The target is a bacterial type II toxin-antitoxin system RelE/ParE family toxin: MTYSVSIKQSAAKAIDKLPREDRLRIITAIDQLKINPIAGSVLKGEFSGLRRIRIGSYRVVYEVQEQKLVVLVVRIGHRREVYR

The starting antibody Fv, numbered sequentially along each chain, is: VH: EVQLQESGPSLVKPSQTLSLTCSVTGDSENIKIWSWIRKFPGNKLEYMGYILLFGITFYHPSLKSRISITRDTSKNQHYLQLSSVTTEDTATYYCANDPGEYWGEGTLVTVSA VL: DIVLTQSPATLSVTPGDSVSLSCRASQSISNYLHWYQQKSHESPRLLIKYATTLESGIPSRFSGSGSGTDFTLSINSVETEDFGMYFCQQVRSDPSTFGGGTKLEIK

In silico complex, binder last:
């Protein structure tokens, strides 16, 4: 069973600012979530209900919408900034 | 085997919009980056821009006000639009992946009054 | 933009000669450099990716070396089908850029 992946507009804009190599690594990792949406660690607190994957110093924060079979990427950024 | 083919007009008048289509056949699921590159008279290559998964694009800064790269995944096609062309836009236009393992055959576009 | 300077602009050789083509970057690009061949009336063909990795299907007479700012494409014993243009491309920084090319021609 394969999920569809969507990226929130604000997260997509964060990708536009990244160096080329980092954009490519992050996009490839996000695409793999359609096969394994639970690959990321579960987050708590303000980000409860969301998951995170790590790509080097970057983080992708996403929601798994199981009933819709959708992975929604809500934030992308450097580990120092993405949770703010 | 992946194959790419450009299509569109070979002659465009100045100030018009150049529109090209790249049609992709074969098993292209592993290709993440779809690029447009042009070769000017005199063998100078310019990387115009690319489109990634999820519609994310990058455009060469000198072209950013005039260029649009889009894709239609259902048709396995991606498109180049370059507005307000001048004779300096005369070139052979290629679509390719990145790294460029697959290239289209190229299409010569002449901008002339 | 990162400028790639290829030298020489033209290289005239006899089949069987061994040659080296230079690509120099205006700043370090680590190993993020690709080499292409383009013959007359053909599309570019990827030869070497990431400075040193030979693309599948490319003859072993082609090899790449270098890192940082100085890169070399070597052709051991040039064959008649090798004549044409050779371009380097950096993929370290946007916008990606190409060198001006080296024309390999028969003497």
């Amino acid at each position: 069973m394969t999920y569809s992946v969507s990226i929130k507009q604000s997260a997509a804009k964060a990708i536009d600012k990244l160096p080329r190599e980092d954009r490519l690594r992050i996009i490839t990792a996000i695409d793999q979530l359609k096969i394994n949406p639970i690959a990321g660690s579960v987050l708590k607190g303000e980000f409860s209900g969301l998951r995170r994957i790590r790509i080097g110093s970057y983080r992708v924060v996403y929601e798994v919408q199981e009933q819709k079979l959708v992975v929604l990427v809500v934030r992308i950024g450097h580990r120092r900034e993405v949770y703010r | 085997e992946v194959q790419l083919q450009e299509s569109g007009p070979s002659l465009v008048k100045p100030s018009q919009t150049l529109s090209l289509t790249c049609s992709v056949t074969g098993d292209s699921e592993n290709i993440k980056i779809w690029s447009w590159i042009r070769k000017f008279p005199g063998n100078k290559l310019e990387y115009m821009g690319y489109i990634l998964l999820f519609g994310i694009t990058f455009y060469h800064p000198s072209l950013k006000s005039r260029i649009s790269i889009t894709r239609d995944t259902s048709k396995n096609q991606h498109y180049l639009q370059l507005s307000s062309v001048t004779t300096e836009d005369t070139a052979t236009y290629y679509c390719a992946n990145d790294p460029g393992e697959y290239w289209g055959e190229g299409t010569l576009v002449t901008v002339s009054a | 933009d990162i400028v790639l300077t290829q030298s020489p602009a033209t290289l005239s050789v006899t089949p069987g000669d061994s040659v080296s083509l230079s690509c120099r970057a205006s700043q370090s690009i680590s190993n993020y450099l690709h080499w292409y061949q383009q013959k007359s009336h053909e599309s570019p063909r990827l030869l070497i990716k990431y400075a040193t990795t030979l693309e599948s299907g490319i003859p072993s007479r082609f090899s790449g070396s270098g890192s940082g700012t100085d890169f070399t494409l070597s052709i051991n014993s040039v064959e008649t089908e090798d004549f044409g243009m050779y371009f380097c491309q950096q993929v370290r920084s946007d916008p990606s850029t190409f060198g001006g090319g080296t024309k390999l021609e028969i003497k």

All structures and binding effects described here are computed, not measured.

## Candidate 1

The binder bearing heavy I31R/F54L is predicted to underperform its parent, the starting design. Heavy 31 makes no steady contact either way. Heavy F54, in CDR-H2, spans target strand residues V5 and I7 and helix residues I27, I30 and D31, whereas leucine meets only target D31 and K34. The pose shifts, and heavy K32 loses its salt bridge to target D31. Leaving the hydrophobic patch probably contributes to the loss.

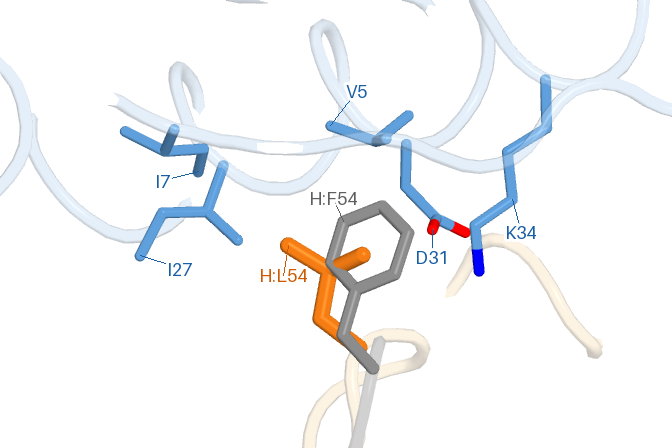
Heavy F54L near target V5, I7, I27, D31 and K34, with the old binder laid onto the new pose (old side chain gray, new orange, target blue). In every panel, a dashed line is a polar contact in that particular model; the text follows the consensus of the predictions, so the two can differ.

## Candidate 2

Heavy Y50W/L53V/T57E/F58W yields a binder expected to grip the target far less firmly. In the parent, heavy Y50 hydrogen-bonds to target R23, and heavy L53 rests on target I27 and D31. The candidate cannot be placed reliably, so contacts cannot explain the loss.

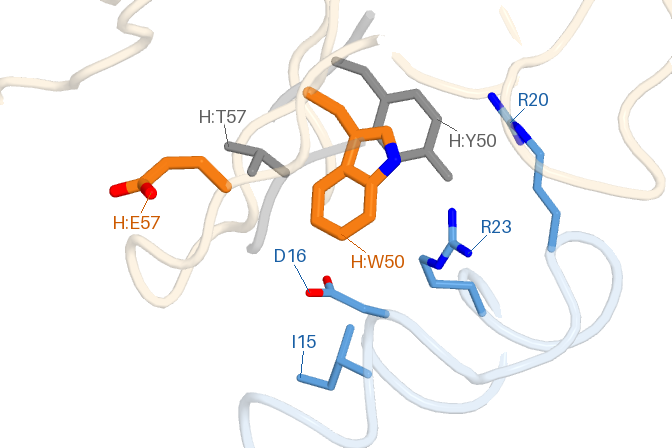
Heavy Y50W/T57E with target I15, D16, R20 and R23.

## Candidate 3

The bottom line on heavy L52A with light R92K is improved predicted binding. Heavy L52 lies against target L24 and I27, while alanine only grazes I27. Light 92, in CDR-L3, brushes target R20 and, as lysine, also E21. These contacts do not explain the gain. This candidate becomes the parent.

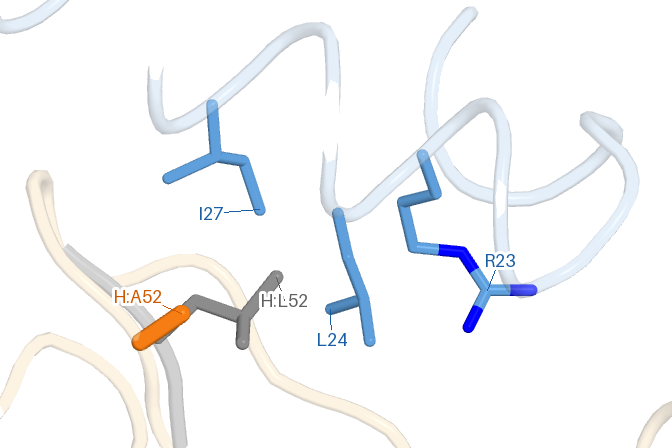
Heavy L52A with target R23, L24 and I27.

## Candidate 4

Heavy A52P/F58L with light Y32F/Y50V is predicted to be strongly affinity-lowering. Of the replaced residues, only light Y32 makes substantial contact, with target E21. No dependable pose emerges. Proline may distort CDR-H2, but its effect is not isolated.

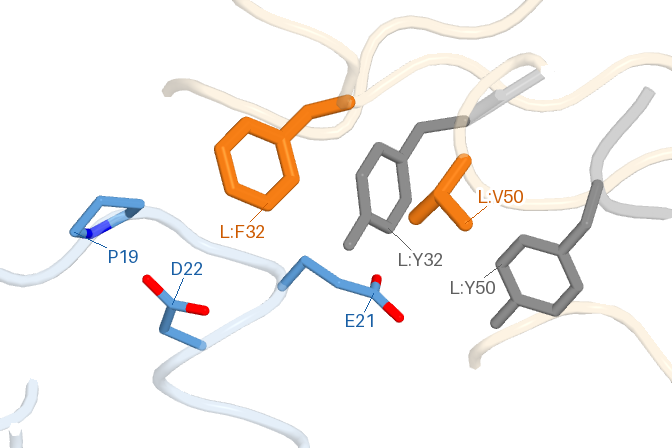
Light Y32F/Y50V with target P19, E21 and D22.

## Candidate 5

With heavy I31R/L53S/F54L and light Y50F, the modelled interaction is reinforced. Heavy R31 makes no lasting contact, and heavy S53 keeps target D31 while releasing I27. Heavy L54 covers target V5, I27, I30 and D31. Light F50, in CDR-L2, presses against target E21, which tyrosine only skimmed, and light Y32 gains target P19 and a hydrogen bond to D22.

Candidate 1 also contains heavy I31R/F54L, so context matters: perhaps smaller neighbors at heavy 52 and 53 let leucine settle onto the hydrophobic patch. All four edits carry forward.

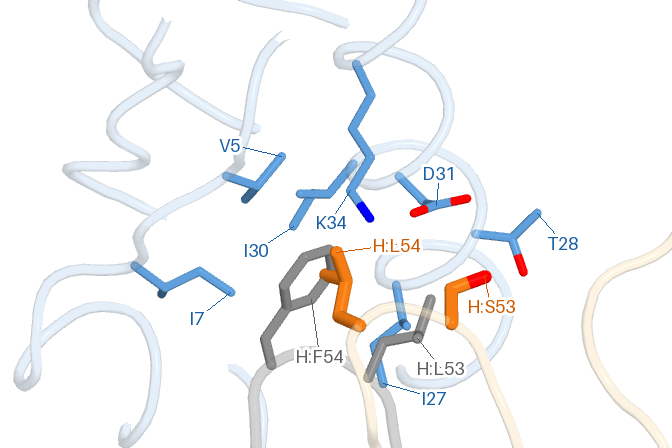
Heavy L53S/F54L with target V5, I7, I27, T28, I30, D31 and K34.

## Candidate 6

For the binder carrying heavy L54F and light Y32F, computed association is strongly disfavored relative to the parent. Heavy F54 trades target I27 for I7. Light 32, in CDR-L1, keeps target E21 but loses P19 and, lacking a hydroxyl, the hydrogen bond to D22. Light H34 also loses its hydrogen bond to target E21. These polar losses plausibly matter, though either edit could be responsible.

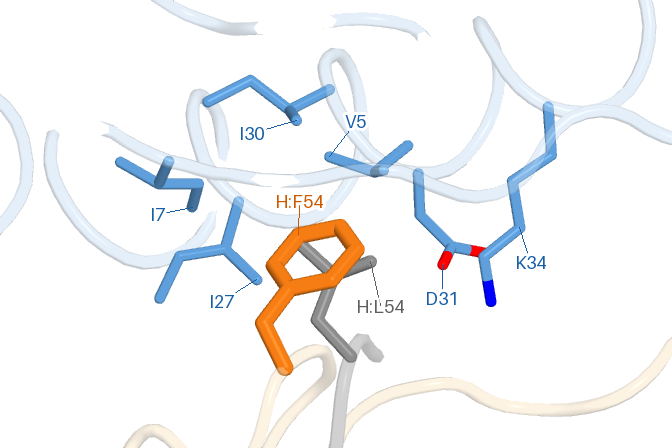
Heavy L54F with target V5, I7, I27, I30, D31 and K34.

## Candidate 7

The binder bearing heavy S53D/L54F is predicted to fall far short of the parent. Heavy F54 touches the same residues as leucine. Heavy D53 gains a salt bridge to target K34 but puts a negative charge beside target D31, where serine was neutral. Repulsion may outweigh the new bridge.

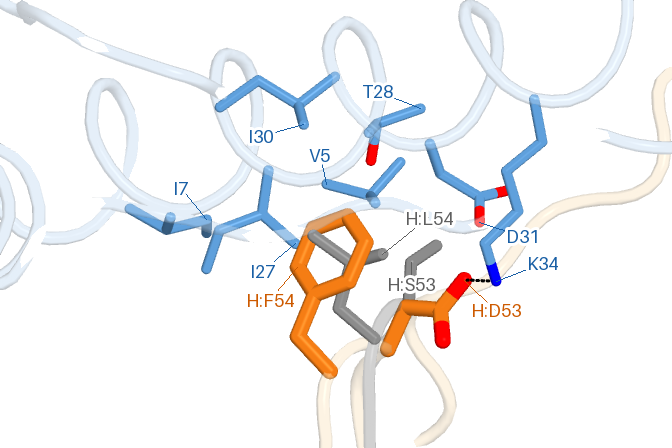
Heavy S53D/L54F with target V5, I7, I27, T28, I30, D31 and K34.

## Candidate 8

Heavy I33T/S53P/D98R with light D94S yields a much looser predicted grip. In the parent, heavy I33 and S53 contact target L24 and D31, respectively. Heavy D98, in CDR-H3, forms a salt bridge with target R20, and light D94 pairs with target R20 and R23. The new pose is uncertain, but removing the acids that face these arginines is probably costly.

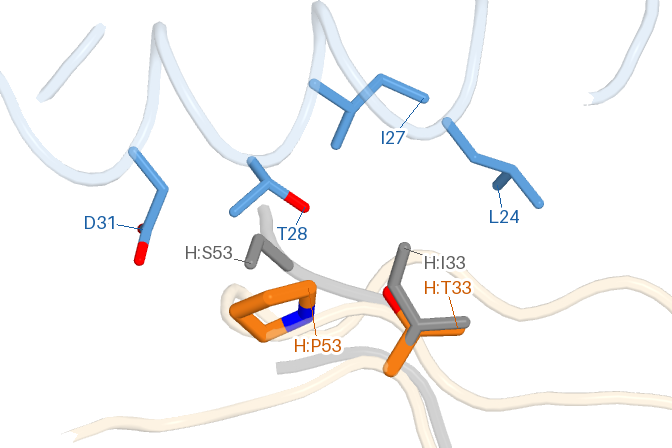
Heavy I33T/S53P, laid onto the parent's pose, with target L24, I27, T28 and D31.

## Candidate 9

The bottom line on heavy S53I with light F50V/V91P/D94G is much poorer predicted binding. The edits replace the partners of target D31 (heavy S53), E21 (light F50 and V91), and R20 and R23 (light D94). Losing that aspartate is again a suspect, though there is no trustworthy pose to inspect.

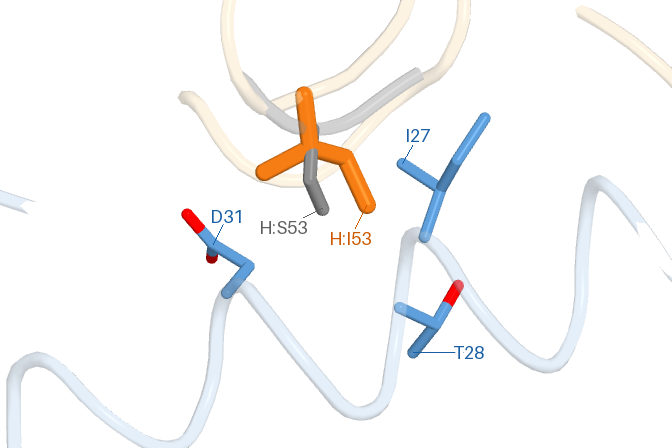
Heavy S53I with target I27, T28 and D31.

## Candidate 10

Heavy Y50K with light S96A is computed to be sharply affinity-lowering. In the parent, heavy Y50 leans on target L24 and light S96 on target R20. The candidate's placement is unresolved, but lysine would seem ill suited to a hydrophobic spot near arginines.

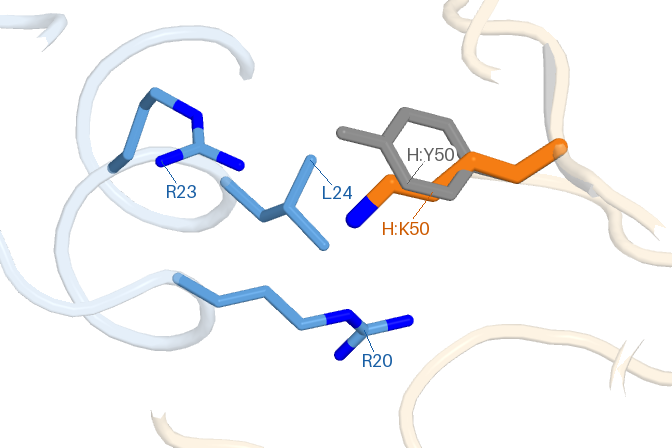
Heavy Y50K, laid onto the parent's pose, with target R20, R23 and L24.

## Candidate 11

With heavy Y50L/I56Y, the predicted interaction is reinforced. Both edits lie in CDR-H2. Heavy L50 preserves the contact with target L24. Heavy I56 reaches only target I27, whereas tyrosine lies along target R23, L24 and I27 and hydrogen-bonds to R23. A ring with a polar tip suits this partly hydrophobic, partly charged helix face and may explain the gain, although the edits are not tested separately. This candidate becomes the parent.

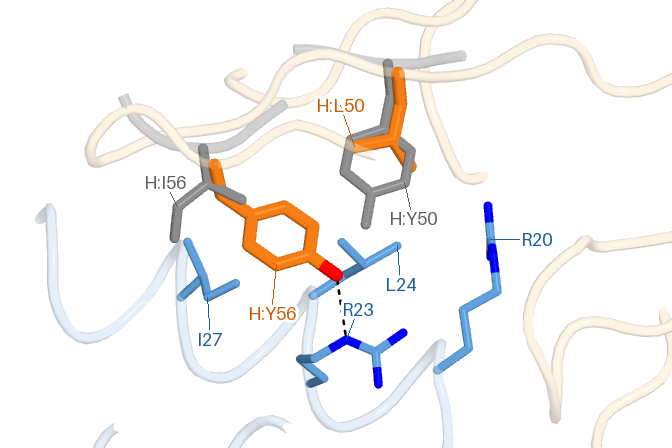
Heavy Y50L/I56Y with target R20, R23, L24 and I27.

## Candidate 12

For the binder carrying heavy S53N and light Y32R, modelled association is heavily disfavored. Heavy N53 adds contact with target I27 and a hydrogen bond to D31. Light R32 forms a salt bridge with target E21, but abandons target P19 and D22 and approaches the like-charged R25. Light V91 also loses its backbone hydrogen bond to target E21. The new bonds apparently fail to repay these costs.

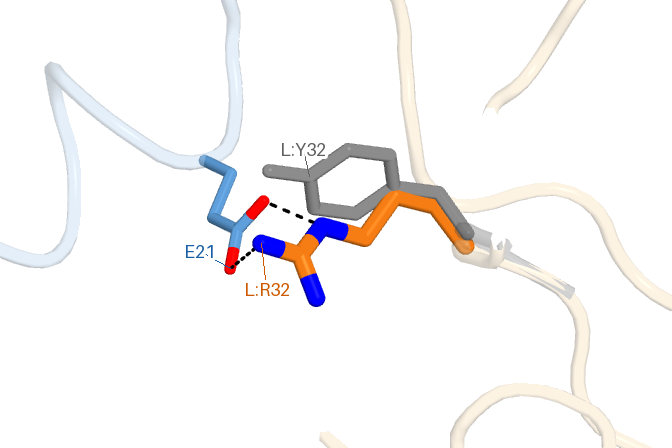
Light Y32R with target E21, the old binder laid onto the new pose.

## Candidate 13

The binder bearing light D94Q/S96R is predicted to underperform the parent by a wide margin. Both original residues contact target R20, and light D94 forms salt bridges to it and R23. No reliable pose results. Removing a negative charge and adding a positive one beside these arginines likely turns attraction into repulsion.

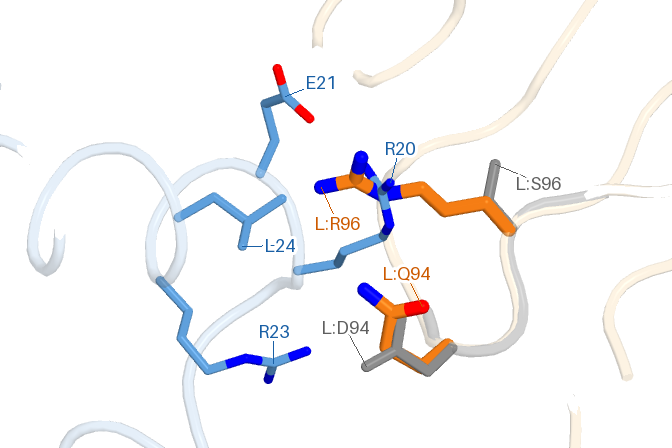
Light D94Q/S96R, laid onto the parent's pose, with target R20, E21, R23 and L24.

## Candidate 14

Heavy I33F/L54F yields a binder expected to hold the target much less firmly. Heavy F33, in CDR-H1, keeps target L24 and adds I27, while heavy F54 gains no partners over leucine. Heavy L50 and Y56 both lose target L24, and the tyrosine picks up target I15 and D16. The added bulk may push neighboring side chains out of place.

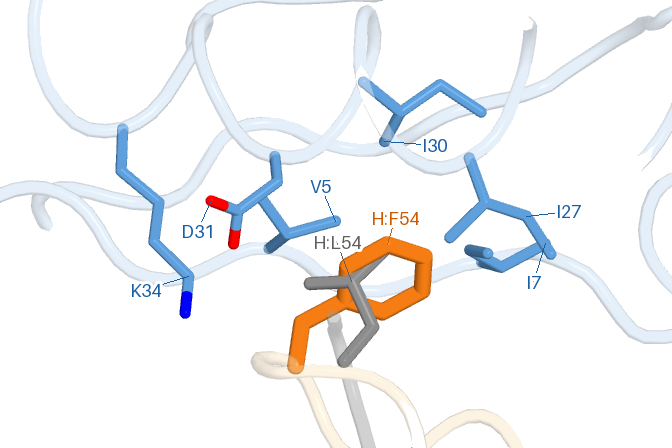
Heavy L54F with target V5, I7, I27, I30, D31 and K34.

## Candidate 15

The bottom line on heavy L54Q with light V91P is far poorer computed binding. Light P91 retains valine's packing and backbone hydrogen bond with target E21. Heavy Q54 keeps target I27 and D31 but loses V5 and I30, and heavy Y56 no longer rests against target R23. A polar amide at the hydrophobic patch is the likelier cause, though proline may contribute.

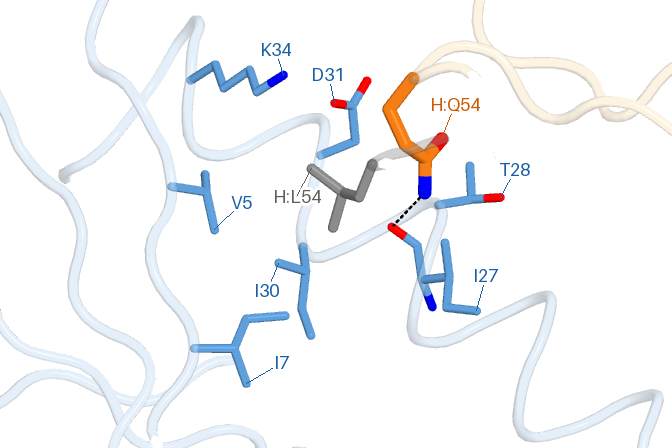
Heavy L54Q with target V5, I7, I27, T28, I30, D31 and K34.

## What the predictions favor

The best design is candidate 11, predicted to bind far better than the start. It carries heavy I31R/Y50L/L52A/L53S/F54L/I56Y and light Y50F/R92K.

Its sequence is: VH: EVQLQESGPSLVKPSQTLSLTCSVTGDSENRKIWSWIRKFPGNKLEYMGLIASLGYTFYHPSLKSRISITRDTSKNQHYLQLSSVTTEDTATYYCANDPGEYWGEGTLVTVSA VL: DIVLTQSPATLSVTPGDSVSLSCRASQSISNYLHWYQQKSHESPRLLIKFATTLESGIPSRFSGSGSGTDFTLSINSVETEDFGMYFCQQVKSDPSTFGGGTKLEIK

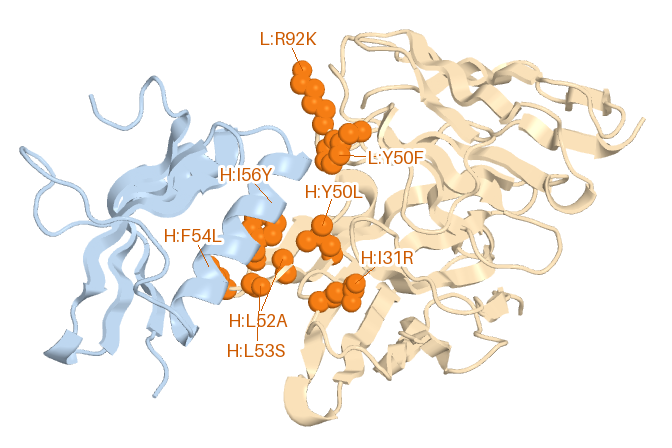
The final complex, with the target pale blue, the binder pale orange and side chains that differ from the start as orange spheres.

The predictions favor a binder that follows the changing chemistry of the target helix from R20 to K34. Every candidate combines edits, so preferences at single positions remain inferences.

At the charged end, target R20 and R23 call for acidic partners, supplied by light D94 and, for R20, heavy D98. Light Y32 offers a ring and a hydroxyl to target P19, E21 and D22, while light F50 and V91 hold target E21.

Midway along, aliphatic heavy I33 and L50 suit target L24, and heavy Y56 combines packing with a hydrogen bond to target R23. At the far end, target V5, I27 and I30 favor a hydrophobic heavy 54, preferably leucine when heavy 52 and 53 are small. Heavy K32 supplies a positive partner for target D31.

The predictions argue against removing the acids, replacing light Y32, or adding positive charge at heavy 50 or light 96. They also disfavor an acid at heavy 53, a polar heavy 54, prolines in the contact loops, and enlarging heavy 33 and 54 together.